# Designing a minibinder for a Ferrimonas DUF1579 domain-containing protein

Target sequence: MRAMVLLWLCSFSLSAELAPAFEPLAPMVGKTWRGEFSNSTPERPMVDISTWEEALQGQAVRIRHSLNQGEYEGETFIVYNKALEELEFFYFTTAGFYTRGQVTFEGDTMISHETVTGSEQGITEVKAEVRLLPDGSMAHQAYYLQNGEWVKGHAAEYRAIEP

Starting binder: DDDDDDDDAAAAAADDDAWEAFRRALKLIRKVQQNGDDEAADELEEIAEEYGGRFIEPNMFRVYRVIKQLIEERRRQ

The two are predicted to dock like this:
């Protein structure tokens, strides 16, 4: 039993366990996700490859994504702010900007929130909702608060693929 | 005979055109940042003038901000 438990722990712990604050993210981590946006066409493809992985010896979740094989890429670190007792994200892009915000959960739904300042388009907040569906796909829906009203952005449904 | 149906069709096409302009802008930003490409910078300015108000969705409006920053930086040279 001890040898079997050690072998099981070595097998599972090779992925280094996430700290407890990240537990709700675990079902999405360790996978590569392929998503096609609702506006994608053969002439104007919008296909994203997003890899979710444990990072920093369990102190972060790292999400690397590449739109259309590198036309636009980004890297997110989700970390735990111990002083505020909340998850935060930092998102860096090949377009030369970065953003940050908070990550919360409502049931099975992961929600990212970001306050926006200085938008000429009247945008003051952004959020995204991400959840696993019963068929194993991962649904992503963006929203933006424009001139005091929430508007749905583009959506994608991701499926797990082999890297 | 003079109705608003054409406006609705134009709005739908504008969404597709704004996303295409977004994808074009990403390529041009790289050229400006890597090489100081003046033609790319001129085209970015045209995109910002024509499409900037339609770069609304998340990441699109942030790319618009990058374009404006690049334009402003070049104007100070």
């Amino acid at each position: 039993m001890r040898a079997m438990v050690l072998l099981w722990l070595c097998s599972f712990s090779l992925s280094a366990e996430l700290a407890p604050a990240f537990e709700p993210l675990a079902p999405m981590v360790g996978k590569t996700w392929r998503g096609e946006f609702s506006n994608s066409t053969p002439e104007r493809p919008m296909v994203d490859i997003s890899t979710w992985e444990e990072a920093l010896q369990g102190q972060a979740v790292r999400i690397r994504h590449s739109l259309n094989q590198g036309e636009y890429e980004g890297e997110t670190f989700i970390v735990y702010n111990k002083a505020l007792e909340e998850l935060e994200f930092f998102y860096f892009t090949t377009a030369g900007f970065y953003t940050r915000g908070q990550v919360t959960f409502e049931g099975d739904t992961m929600i990212s929130h970001e306050t926006v300042t200085g938008s000429e388009q009247g945008i003051t907040e952004v959020k995204a909702e991400v959840r696993l569906l019963p068929d194993g796909s991962m649904a992503h829906q963006a929203y933006y608060l424009q001139n005091g009203e929430w508007v749905k952005g583009h959506a994608a449904e991701y499926r797990a693929i082999e890297p | 005979d003079d109705d608003d149906d054409d406006d609705d069709a134009a709005a739908a096409a504008a969404d597709d055109d704004a996303w295409e302009a977004f994808r074009r802008a990403l390529k041009l930003i790289r050229k400006v940042q890597q090489n100081g490409d003046d033609e790319a910078a001129d085209e970015l300015e045209e995109i910002a003038e024509e499409y900037g108000g339609r770069f609304i969705e998340p990441n699109m409006f942030r790319v618009y901000r990058v374009i404006k920053q690049l334009i402003e930086e070049r104007r100070r040279q």

The structures and binding outcomes below are in silico predictions from a model of the interface, and none is measured.

## I56V

The starting binder is the first parent, meaning the best design so far. What happens when its loop residue I56 is shortened to valine?

Result: The candidate ranks higher and becomes the parent. Isoleucine rests against target Y144, while valine touches both Y144 and Q121. The smaller branched side chain may let the loop settle more snugly between them.

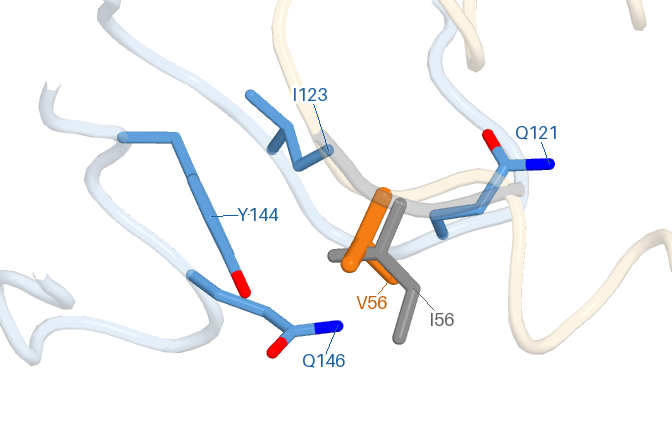
I56V beside target Q121, I123, Y144 and Q146, with the old side chain gray, the new one orange and target residues blue. Throughout, dashed lines are the polar contacts of just the one model drawn; the description keeps to bonds found in a majority of the models.

## R23K/Y64E

How does the binder fare with lysine for R23 in helix 2 and glutamate for Y64 in helix 4?

Result: Predicted binding weakens sharply, so the parent stays. R23 forms a salt bridge with target E71, which lysine hardly reaches. Y64 hydrogen-bonds to target E120 and lies against E120 and Q121, whereas glutamate holds no lasting contact and may be repelled by E120. The whole binder also shifts, and neither substitution can be blamed alone.

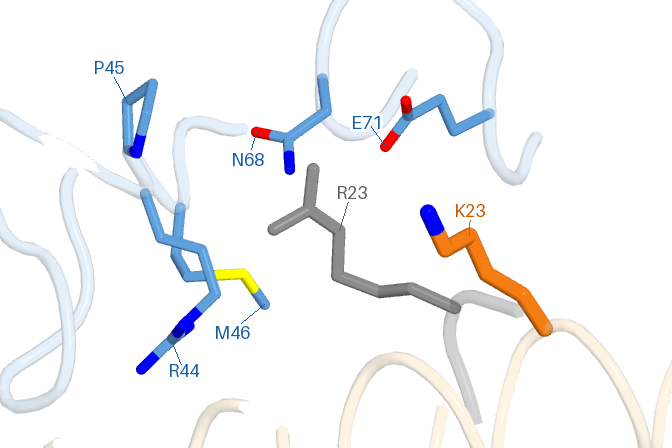
R23K with target R44, M46, N68 and E71.

## Y64R

Can a positively charged arginine replace binder Y64 next to target E120?

Result: This candidate is a poorer predicted binder and is set aside. Arginine makes a salt bridge with E120 but gives up tyrosine's packing against E120 and Q121. The ring's broad surface appears to be worth more than a charge pair on this target loop.

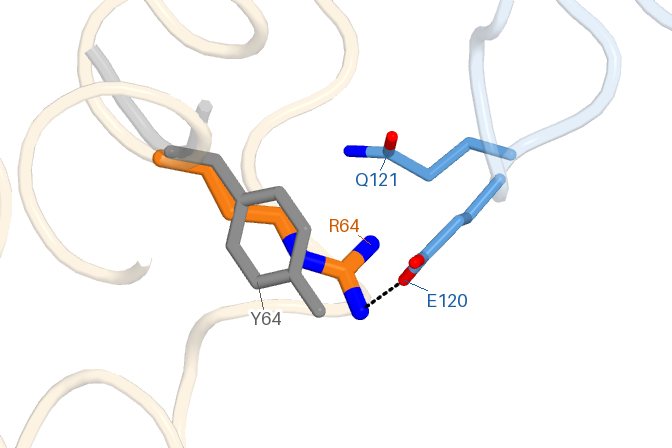
Y64R with target E120 and Q121.

## K68R

Does it matter whether lysine or arginine occupies position 68 in binder helix 4?

Result: The ranking is essentially unchanged, and K68 stays. Both residues form a salt bridge with target E120, so either positive group seems adequate. A few contacts come and go elsewhere with no clear net effect.

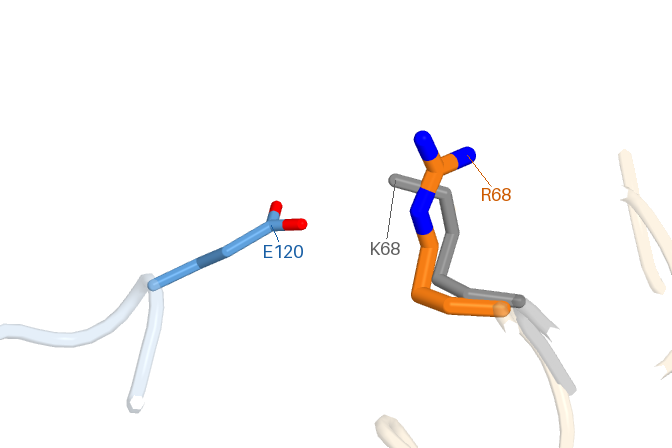
K68R with target E120.

## P58G

What follows from replacing P58, at the start of binder helix 4, with glycine?

Result: The substitution is expected to reduce affinity and is not kept. Proline sits against target V126 and Y144, while glycine has no side chain to fill that space. Losing this nonpolar contact, and perhaps proline's backbone rigidity, probably accounts for the drop.

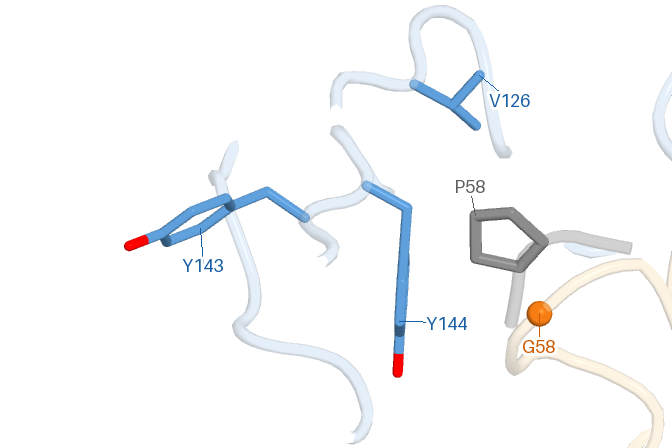
P58G with target V126, Y143 and Y144.

## Y64Q

Can glutamine, which is neutral and able to hydrogen-bond, stand in for binder Y64?

Result: It ranks lower, and tyrosine remains. Glutamine only grazes target Q121, losing both the hydrogen bond and the packing at E120. Like arginine and glutamate, it lacks the aromatic ring that seems to suit this loop.

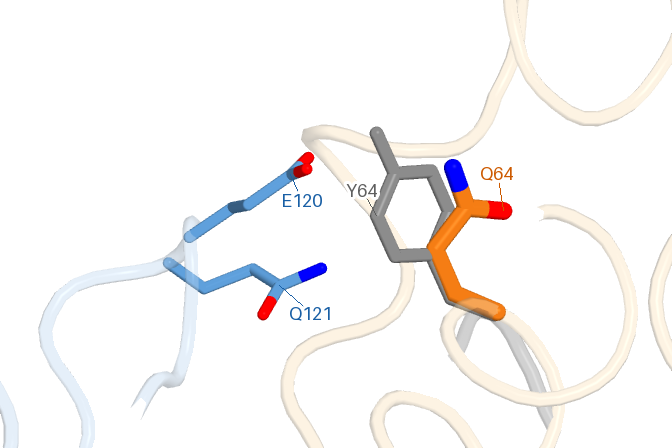
Y64Q with target E120 and Q121.

## N59D/R62G

What is the effect of placing aspartate at 59 and glycine at 62, both in binder helix 4?

Result: The pair is predicted to strengthen binding, and this candidate becomes the parent. In the previous parent, N59 leans on target F97. D59 instead hydrogen-bonds to target Y72 and Y91 and packs against Y72, a sensible arrangement because a carboxylate readily accepts hydrogen bonds from tyrosine hydroxyls.

Glycine surrenders R62's salt bridge with target E114 and most of its packing on F97 and T99. Meanwhile, binder W19, F22 and L26 gain contacts with target F37, Y72 and A95, respectively. Removing the bulky arginine may let the binder reseat, but the two substitutions' contributions cannot be separated here.

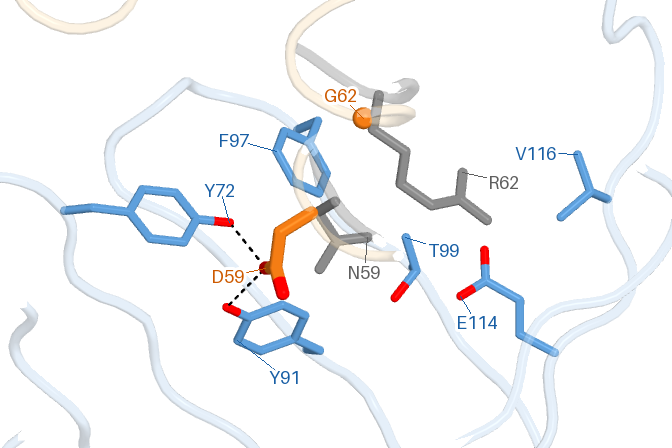
N59D/R62G with target Y72, Y91, F97, T99 and E114.

## P58K

How does a long, charged lysine do in place of binder P58?

Result: The candidate ranks far lower and is dropped. Proline now nestles against target V126 and A142. Lysine keeps V126 but reaches toward Y91, and neighboring binder E57 loses its contact with target G153. Burying a charge here may be costly, and together with P58G the outcome suggests a need for a compact, rigid, nonpolar residue.

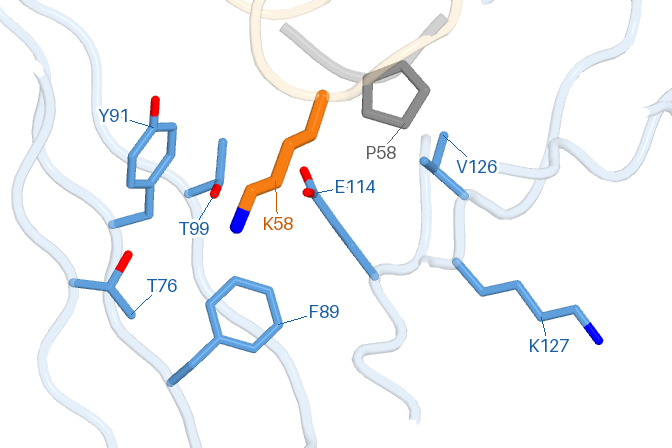
P58K with target F89, Y91, E114 and V126.

## R65F

What happens when R65 in binder helix 4 becomes an aromatic phenylalanine?

Result: Predicted affinity is about the same, so the parent keeps R65. Arginine's hydrogen bond to the backbone of target T117 gives way to ring packing against G118. Either the two interactions are of similar value or this position contributes little.

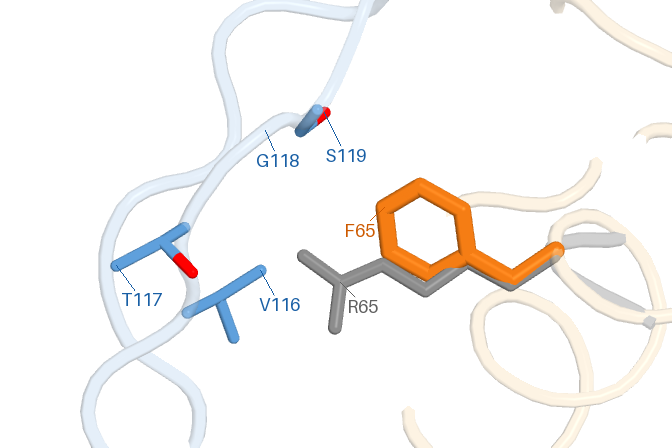
R65F with target V116, T117, G118 and S119.

## D16H/R23H

How does binder helix 2 respond to histidines at both 16 and 23?

Result: The double substitution is predicted to weaken binding and is not carried forward. D16 hydrogen-bonds to target N39, while H16 merely brushes N39 and R44. H23 trades the salt bridge with target E71 for packing against M46 and L67, and binder D17 loses its salt bridge with target R44. Shorter than arginine and mostly neutral, histidine is probably a poor partner for E71, though either substitution could cause the decline.

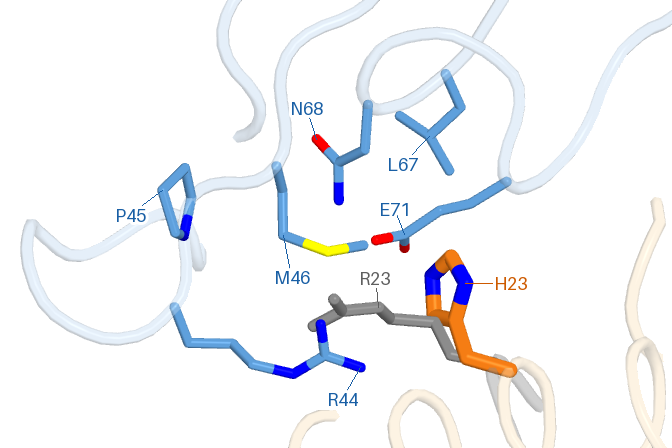
R23H with target M46, L67, N68 and E71.

## E57R

What does reversing the charge at E57, in the binder loop before helix 4, do?

Result: This is a far poorer predicted binder, and E57 stays. Glutamate lies against target Y144, G153 and H154, and hydrogen-bonds to both the backbone and the side chain of H154. With arginine, the model finds no reliable binding arrangement, so its contacts are unknown. Arginine is longer and donates hydrogen bonds where glutamate accepts them, which plausibly disrupts this anchor.

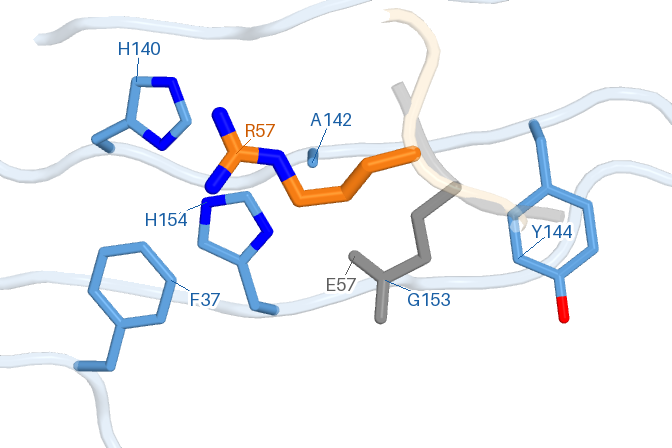
E57R, laid onto the parent's pose, with target F37, Y144, G153 and H154.

## D59S

Can the small hydroxyl side chain of serine take over from binder D59?

Result: The candidate ranks lower, leaving D59 in place. Serine retains the hydrogen bond and packing with target Y72 but loses the bond to Y91, and binder L26 slips off target A95. This suggests that bridging both tyrosines matters, and that aspartate contributes to the earlier N59D/R62G gain.

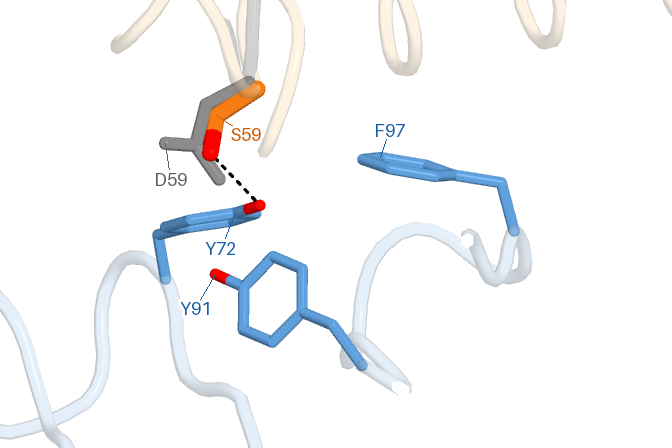
D59S with target Y72, Y91 and F97.

## F61L

What happens when F61 in binder helix 4 is replaced by the smaller, aliphatic leucine?

Result: Leucine is expected to enhance affinity and joins the parent. Phenylalanine touches target V116 and S119, whereas leucine fits against V116, Q121 and I123. Binder Y64 also gains packing against target E120. A branched side chain seems to match this largely aliphatic patch better than a flat ring does.

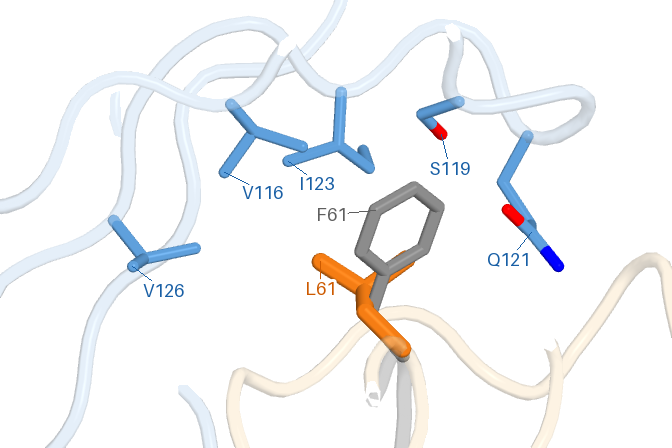
F61L with target V116, S119, Q121, I123 and V126.

## F22N

How does a polar asparagine fare in place of F22 in binder helix 2?

Result: Predicted affinity falls steeply, and F22 is retained. Its ring packs against target Y72, while asparagine makes no persistent target contact. Binder D16 and W19 also lose their hold on target N39 and F37, respectively. F22 may therefore help position the helix as well as supply hydrophobic surface.

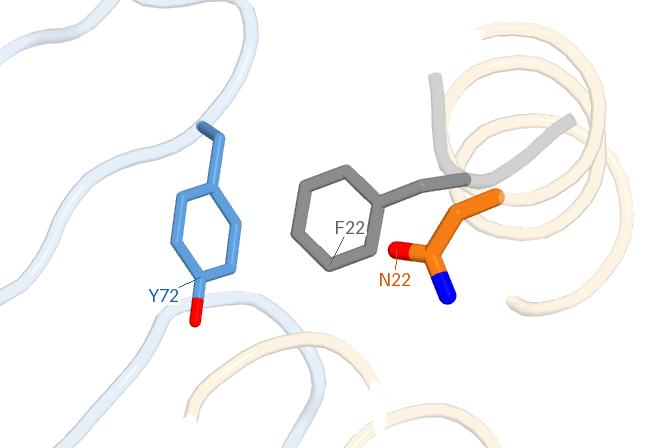
F22N with target Y72.

## A13E/L26F

What follows from glutamate at 13 in binder helix 1, combined with phenylalanine at 26 in helix 2?

Result: The pair ranks lower and is discarded. A13 skims target K152, G153 and H154, while glutamate finds no stable partner despite the nearby lysine. F26 contacts target Y72 and A95 just as leucine does, and binder D16 and E20 lose packing against target N39 and R44. The larger ring might nudge helix 2, but the contacts do not single out a cause.

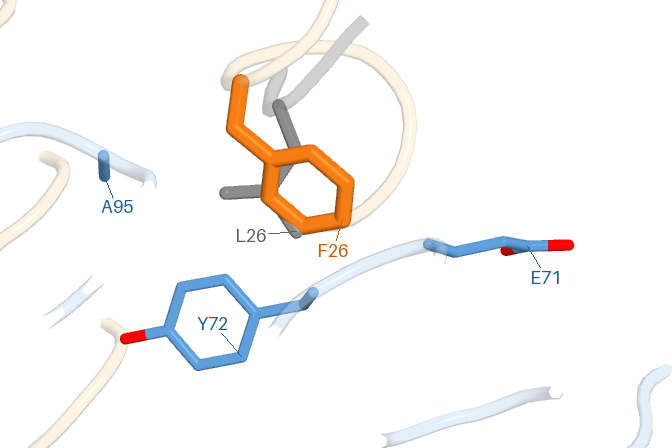
L26F with target E71, Y72 and A95.

## A14N/R75K

What is the effect of asparagine at binder loop position 14 together with lysine at 75 in helix 4?

Result: Predicted binding hardly changes, and the parent stands. A14 rests on target N39, whereas asparagine makes only glancing contact with S38 and N39. Neither arginine nor lysine at 75 steadily engages the target. Both positions appear peripheral.

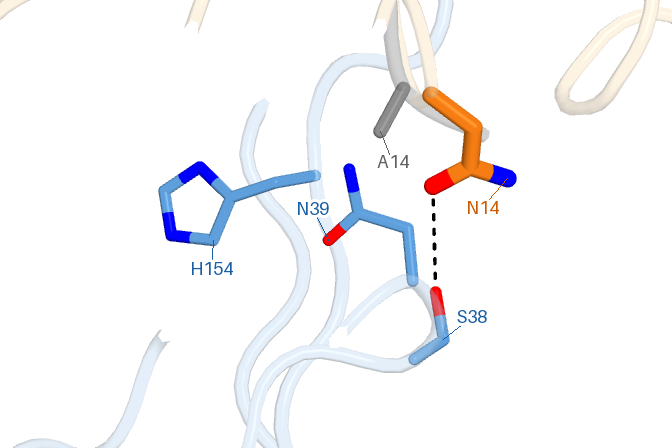
A14N with target S38, N39 and H154.

## R76Q

Does removing the charge of R76, near the end of binder helix 4, make a difference?

Result: The candidate ranks level with the parent and is not adopted. Neither arginine nor glutamine keeps contact with the target, consistent with a position outside the interface.

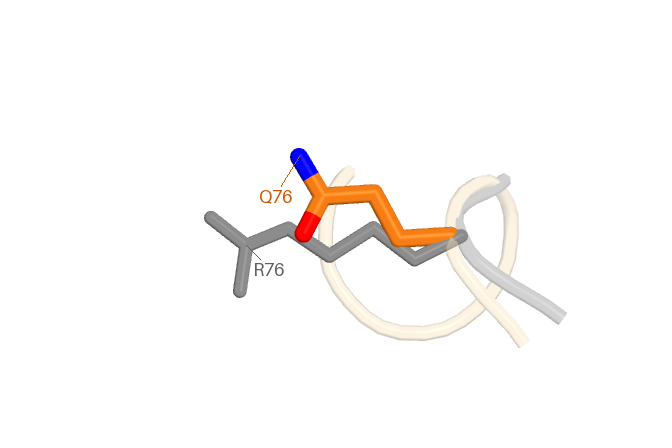
R76Q, with no target residue close enough to be drawn.

## The final design

The best design overall carries I56V/N59D/F61L/R62G. It ranks far higher than the starting binder, and its interface is predicted with confidence.

Final binder: DDDDDDDDAAAAAADDDAWEAFRRALKLIRKVQQNGDDEAADELEEIAEEYGGRFVEPDMLGVYRVIKQLIEERRRQ

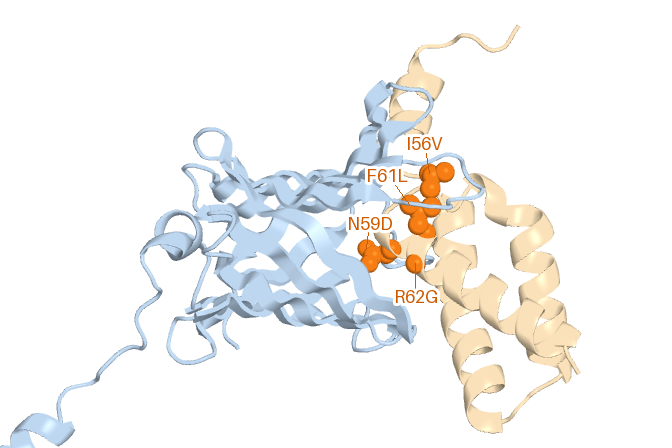
The final complex, with the target pale blue, the binder pale orange and side chains that differ from the start as orange spheres.

## What this target wants from a binder

The predictions favor two acidic anchors on the binder: E57 against target H154, and D59 between target Y72 and Y91. Around them, they favor compact nonpolar residues, with V56 against target Q121, I123 and Y144, P58 against V126, and L61 against V116, Q121 and I123. Glycine at binder position 62 accompanies a gain but is never tested alone.

Aromatic rings are favored at binder F22, against target Y72, and at binder Y64, against the E120–Q121 loop. Either lysine or arginine at binder position 68 pairs with target E120. Binder R23 pairs with target E71 and L26 covers Y72 and A95, though the evidence for keeping them comes only from double substitutions.

The predictions argue against arginine at binder position 57, glycine or lysine at 58, serine at 59, asparagine at 22 and the nonaromatic replacements tried at 64. Binder positions 14, 65, 75 and 76 tolerate the substitutions tried, with no predicted gain.